The binder covered a surface near the N-terminus of the endoribonuclease YbeY from the PVC group, made up of a strand, the loop after it and the start of a helix. This surface was rich in lysine, arginine and histidine, and the binder, an 89-residue minibinder, met it mainly through its third and fifth helices.

Target sequence: MKITFHHRQKDLKIASVRLRRYLLAFLLQKQVCCNEVIVHFVSKKKIGQLHKELFNDPTPTDCISIPLDSPQDTSPFSVLGEIFVCPKVACEYAAAHDGDPHRETLLYVIHGLLHLLGFDDIAAKDRKRMRSEEKKALALISHLQSDSS

Starting binder sequence: NLYRDMVELLSELDEEKREEAVRIIANMLKIEEGAEIFFNFIEQNASLSMVEKAIRIVEELKKISPFPEQFEDAAEDLRDIYEELKELQ

Co-folded model of the target and the binder:
């Protein structure tokens, strides 16, 4: 599995070496077979532009997920999908809630990956399942952070 | 020496990645995105040795680039990656 990052913003420094480790562990635990996944870190302006183009809604959002190949596709050219994440939105949310923008950005990436895996958050029961999967993913990553200390 | 750093960086890559790196380096001074594309390539293939050479290459090319701010941004981003890799050693 190859994880490709595209760094297109300066609002938050991304610890991409650590992040790659965490996402590889998550995708392995989910038994994802695809060869690649692509994660873009973009500005608030850019994600609003994408939101308008894809959904006819110009408001900024925290992330956008574009699924491509099935998680179980074993082709060496398979791509799970593309995720666009806006760290500026994470910074704003963290500031409003006295939180950590790095942890919030990680959550947006995990949320986007769960969408690529077929999870949804439109209905209440689906939102509950999504939050449960997010919690499991963050627990896994917390263990990795403790082990590397 | 810029040439030595480029040769040594390329020697750390397999053939497919080396061909990609040569194309990226050849275009670094020709297009505004050149330093950013180089950063993204190095980040994807990062080791302490690769990043150290990449910083020196970017700093030398900044001196003759028509886009010096782009090269300074890439150098800062490469230094961040370098520090992260050191912490994980």
């Amino acid at each position: 599995m190859k994880i490709t990052f595209h760094h297109r913003q300066k609002d938050l420094k991304i610890a991409s070496v650590r992040l790659r480790r965490y996402l590889l562990a998550f995708l392995l635990q989910k038994q994802v077979c695809c060869n690649e996944v692509i994660v873009h870190f973009v500005s608030k302006k850019k994600i609003g532009q994408l939101h308008k183009e894809l959904f006819n809604d110009p408001t900024p959002t925290d992330c956008i997920s574009i699924p491509l190949d099935s998680p179980q596709d074993t082709s060496p050219f398979s791509v799970l999908g593309e995720i666009f994440v806006c760290p500026k939105v994470a910074c704003e949310y963290a500031a409003a809630h006295d939180g950590d923008p790095h942890r919030e950005t990680l959550l947006y990436v995990i949320h986007g990956l769960l969408h690529l895996l077929g999870f949804d958050d439109i209905a209440a029961k689906d939102r509950k399942r999504m939050r449960s999967e997010e919690k499991k993913a963050l627990a896994l990553i917390s263990h990795l952070q403790s082990d590397s200390s | 020496n810029l040439y030595r750093d480029m040769v040594e960086l390329l020697s750390e890559l397999d053939e497919e990645k080396r061909e990609e790196a040569v194309r990226i380096i050849a275009n670094m001074l020709k297009i505004e995105e050149g330093a950013e594309i180089f950063f993204n390539f190095i980040e994807q293939n990062a080791s302490l040795s690769m990043v150290e050479k990449a910083i020196r290459i970017v700093e030398e090319l900044k001196k003759i680039s028509p886009f010096p701010e782009q090269f300074e941004d890439a150098a800062e981003d490469l230094r961040d990656i370098y520090e992260e890799l050191k912490e994980l050693q």

All structures were generated by a model, and the effects on binding were predicted from those interfaces rather than measured. Each round made one substitution in the running best and was compared against it.

Round 1 tested I81A in the binder's fifth helix, where isoleucine had packed against target V17. The variant was predicted to bind better and became the running best. Alanine only grazed V17, and the binder shifted: its E36 gained a hydrogen bond and packing with target H6, and its N40 traded a hydrogen bond to the target H7 backbone for packing against T4. Binder D77 lost its salt bridge to target K10, and binder L88 left V17. The smaller side chain may have let the helices settle more favorably.

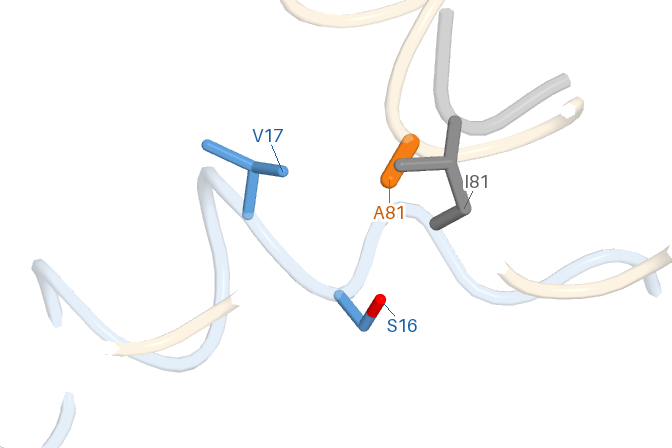
I81A near target S16 and V17, with the old side chain in gray, the new one in orange and target residues in blue. Throughout, dashed lines are the polar contacts of just the one model drawn; the description keeps to bonds found in a majority of the models.

In round 2, D80I replaced an aspartate that lay against target K13 and formed a salt bridge with it. This design was predicted to bind worse and was dropped. Isoleucine kept the packing but could not pair with the lysine's charge, a likely cause of the decline. Binder Q44 also lost its hydrogen bond to target R20.

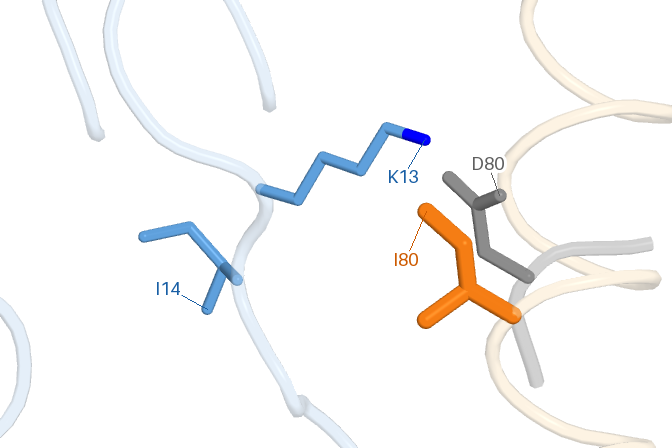
D80I beside target K13 and I14.

Round 3 reversed a charge in the third helix with E43K. The glutamate had rested against target S16, V17 and R20, with a hydrogen bond to S16 and a salt bridge to R20. Predicted binding was far worse. No reliable bound arrangement emerged, plausibly because lysine removed the ion pair and repelled the arginine.

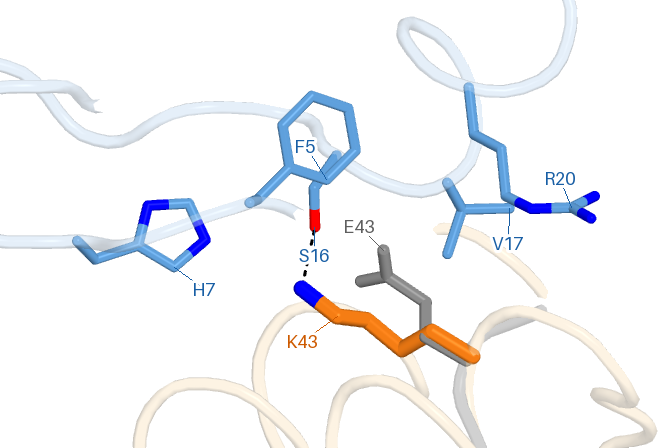
E43K among target F5, H7, S16, V17 and R20.

E87Q, in round 4, neutralized a glutamate that formed a salt bridge with target R18. The variant was predicted to bind about as well, and the running best kept E87. Glutamine hydrogen-bonded to R18, while binder E20 gained a salt bridge to target K2. Together these may have offset the lost pairing.

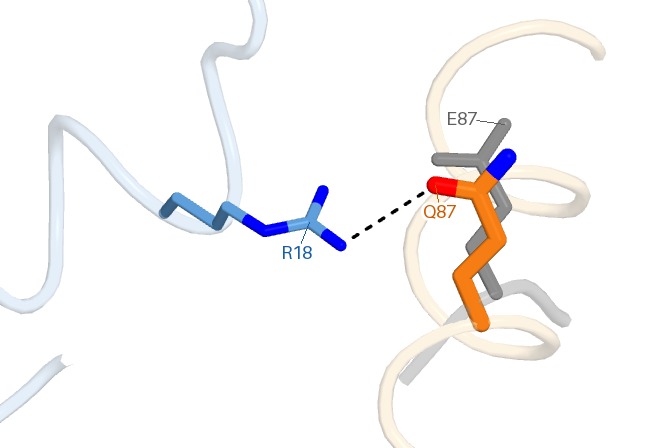
E87Q beside target R18.

Round 5 introduced Q44F. The glutamine had hydrogen-bonded to target R20 and to the backbone of M1 and I3, while packing against K2 and R20. The design was predicted to bind worse. Phenylalanine only brushed M1, K2 and R20, and its ring could not replace the hydrogen bonds. A new bond from binder E43 to the target V17 backbone apparently did not compensate.

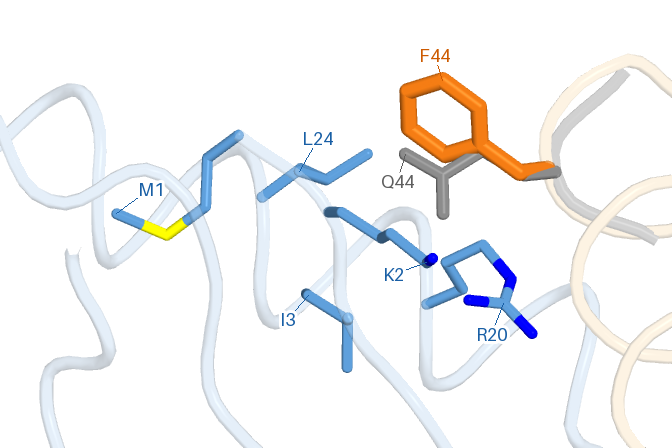
Q44F near target M1, K2, I3, R20 and L24.

In round 6, E84I replaced a glutamate that packed against target A15, V17 and R18, hydrogen-bonded to the backbone of S16, V17 and R18, and formed a salt bridge with R18. Binding was predicted to be far worse, and the binder could not be placed with confidence. The carboxylate probably capped the exposed backbone amides at the start of the target helix, which a hydrocarbon side chain cannot do.

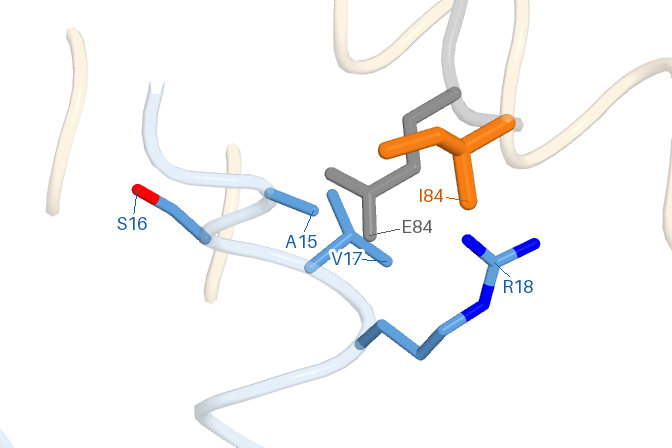
E84I with target A15, S16, V17 and R18.

Round 7 used E76D to shorten an acidic side chain paired with target K10. Predicted binding was essentially unchanged, and E76 was retained. Aspartate made no consistent target contact, while binder E20 gained a salt bridge to target K2. Either the K10 pairing contributed little or the new one balanced its loss.

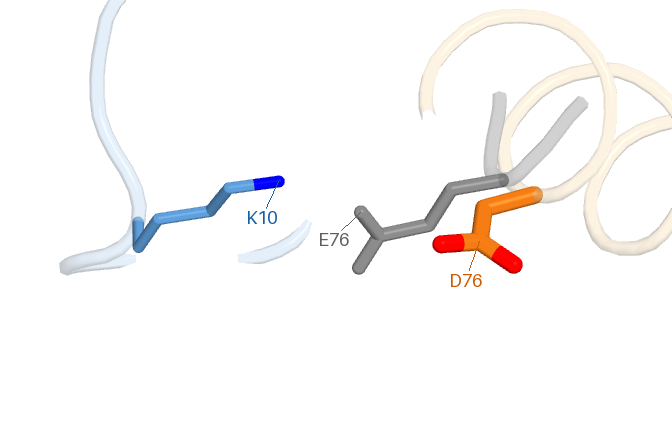
E76D near target K10.

Round 8 tested Q44Y, again replacing the glutamine bonded to target R20 and the backbone of M1 and I3. The variant was predicted to bind worse. Like phenylalanine, tyrosine made only marginal contact with M1, K2 and R20, suggesting that a hydroxyl on a rigid ring could not stand in for the amide.

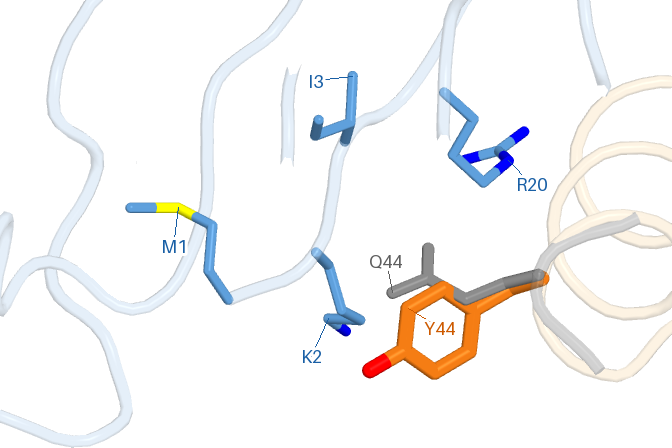
Q44Y near target M1, K2, I3 and R20.

F39D, in round 9, removed a third-helix aromatic ring that had rested against target H7. This design was predicted to bind better and was carried forward. Aspartate had no persistent target partner, and binder E43 lost its packing against target S16, V17 and R20, so the contacts did not explain the gain. Added negative charge near a basic surface may have contributed.

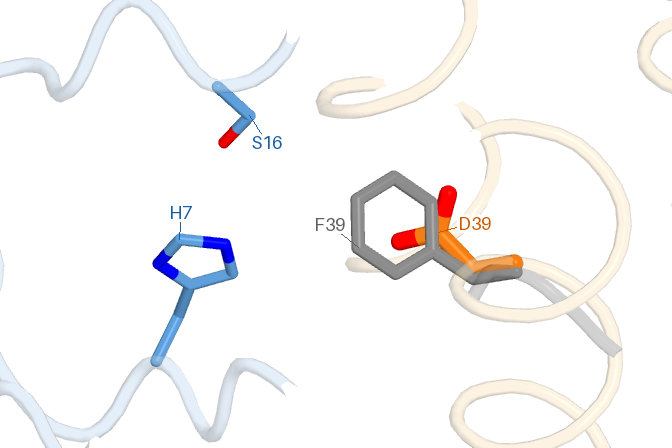
F39D near target H7 and S16.

Round 10 introduced Q44K, at a glutamine that now hydrogen-bonded to target R20 and the I3 backbone. The lysine variant was predicted to bind far worse and yielded no dependable complex. Like the aromatic replacements it lacked an amide, and it also put positive charge near target K2 and R20, which may account for the larger penalty.

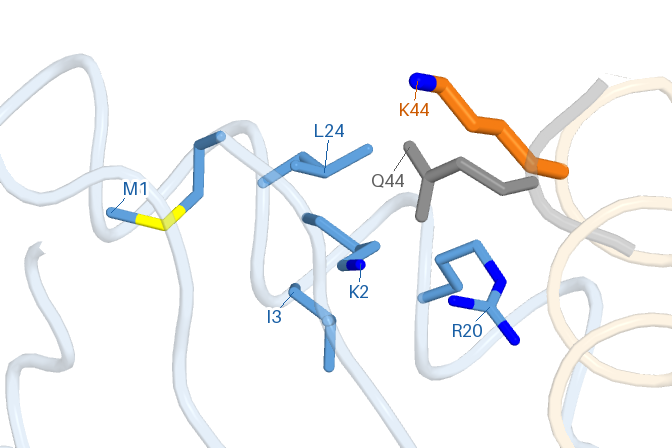
Q44K among target M1, K2, I3, R20 and L24.

In round 11, A81L enlarged the alanine that lightly touched target V17. Predicted binding became far worse. Leucine still only grazed V17, although binder E43 and D77 gained contacts with target H7, and binder Q44 with target K2. These gains did not account for the decline, but the extra bulk may have disturbed the seating of the helices.

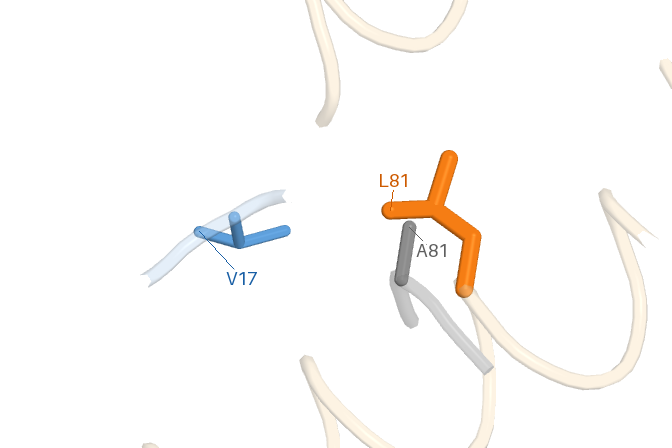
A81L beside target V17.

Round 12 placed an aromatic ring at the same site beside target V17 with A81Y. The design was predicted to bind far worse, with no well-defined placement on the target. Alanine had thus outperformed isoleucine, leucine and tyrosine, consistent with limited room at this position.

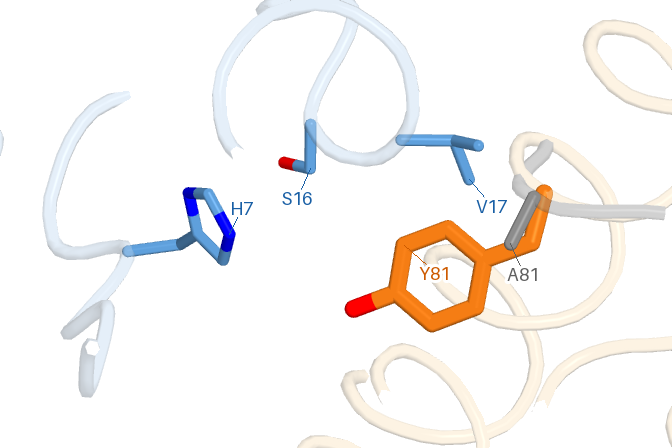
A81Y near target H7, S16 and V17.

L88M, in round 13, changed a leucine near the binder's C-terminus that packed against target R18. The variant was predicted to bind better and became the running best. Methionine lay against both V17 and R18, probably because its longer, unbranched chain could reach the valine without leaving the arginine.

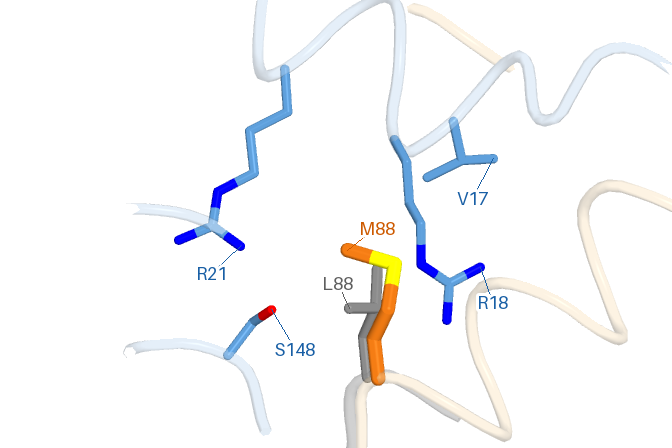
L88M with target V17, R18, R21 and S148.

Round 14 tested E36K. The glutamate had formed a salt bridge with target R8 and both packed against and hydrogen-bonded to H6. The design was predicted to bind worse. Lysine found no stable contact, perhaps because R8 repelled it. Binder E84 gained packing against target R18, but hydrogen bonds were lost from binder E43 to target S16 and from binder Q44 to target I3 and R20.

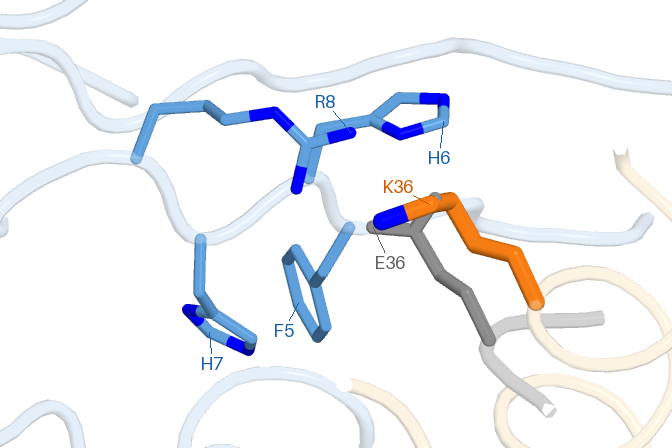
E36K alongside target F5, H6, H7 and R8.

In round 15, L85N replaced a leucine that sat against target V17. Binding was predicted to be far worse, and no credible docking was obtained. The shorter, polar asparagine was presumably a poor cover for the hydrophobic valine.

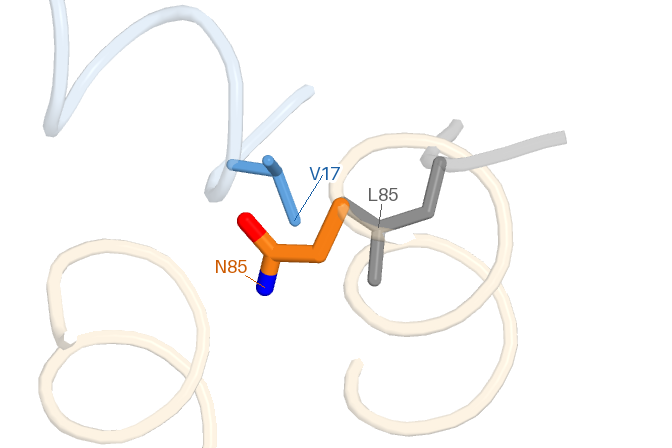
L85N near target V17, with the variant superimposed on the earlier design's pose.

Round 16 introduced D77Q at an aspartate that only skimmed target H7. The variant was predicted to bind better, and the substitution was kept. Glutamine packed against H7, suggesting that its extra methylene brought it within reach of the histidine.

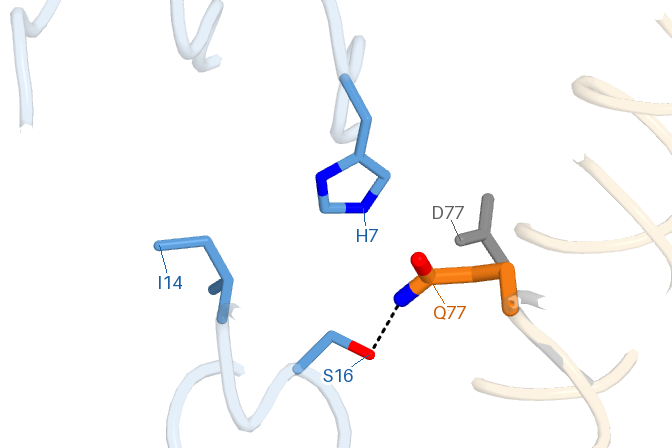
D77Q near target H7, I14 and S16.

E87K, in round 17, reversed the charge of a glutamate paired with target R18. The design was predicted to bind far worse and was discarded. Lysine scarcely contacted R18, and binder E84 also lost its salt bridge to that arginine. Since neutral glutamine had been tolerated here, the damage probably came more from adding positive charge than from removing the acid.

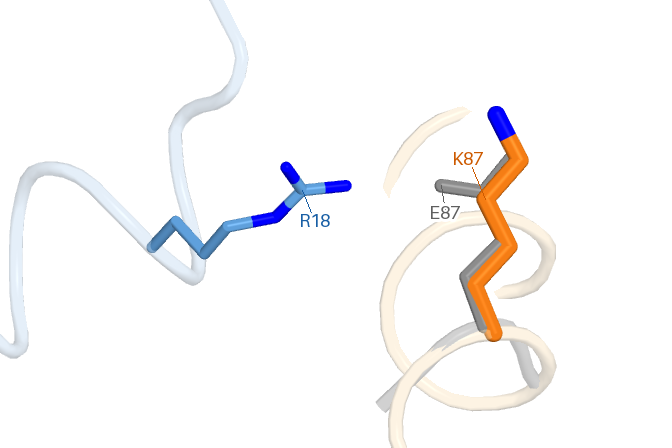
E87K beside target R18.

The best design overall came from round 16 and combined I81A, F39D, L88M and D77Q. It was predicted to bind far better than the starting design, and its interface was modelled with confidence.

Final binder sequence: NLYRDMVELLSELDEEKREEAVRIIANMLKIEEGAEIFDNFIEQNASLSMVEKAIRIVEELKKISPFPEQFEDAAEQLRDAYEELKEMQ

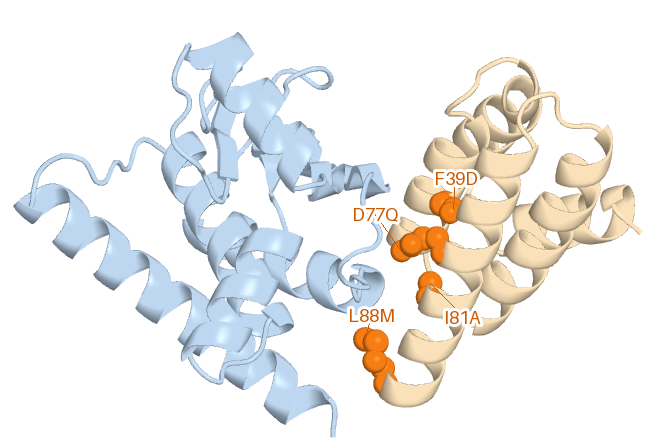
The final complex, with the target in pale blue, the binder in pale orange and the side chains that differ from the start as orange spheres.

Overall, the predictions favored an acidic binder face with a small hydrophobic patch over target V17. On the binder's third helix, they favored glutamate at 36 for target H6 and R8, glutamate at 43 for S16 and R20, and glutamine at 44 for R20 and the strand backbone. Aspartate was preferred to phenylalanine at binder position 39, despite having no lasting contact.

On the fifth helix, they favored glutamate at 84 to cap the target helix, leucine at 85 and methionine at 88 to cover V17, a small residue at 81, and glutamine at 77 against target H7. Binder position 80 did better with aspartate facing target K13, whereas 87 accepted glutamate or glutamine and 76 accepted either acid. The predictions argued against lysine at binder positions 36, 43, 44 and 87, aromatic rings at 44, bulk at 81, isoleucine in place of the acids at 80 and 84, and polar asparagine at 85.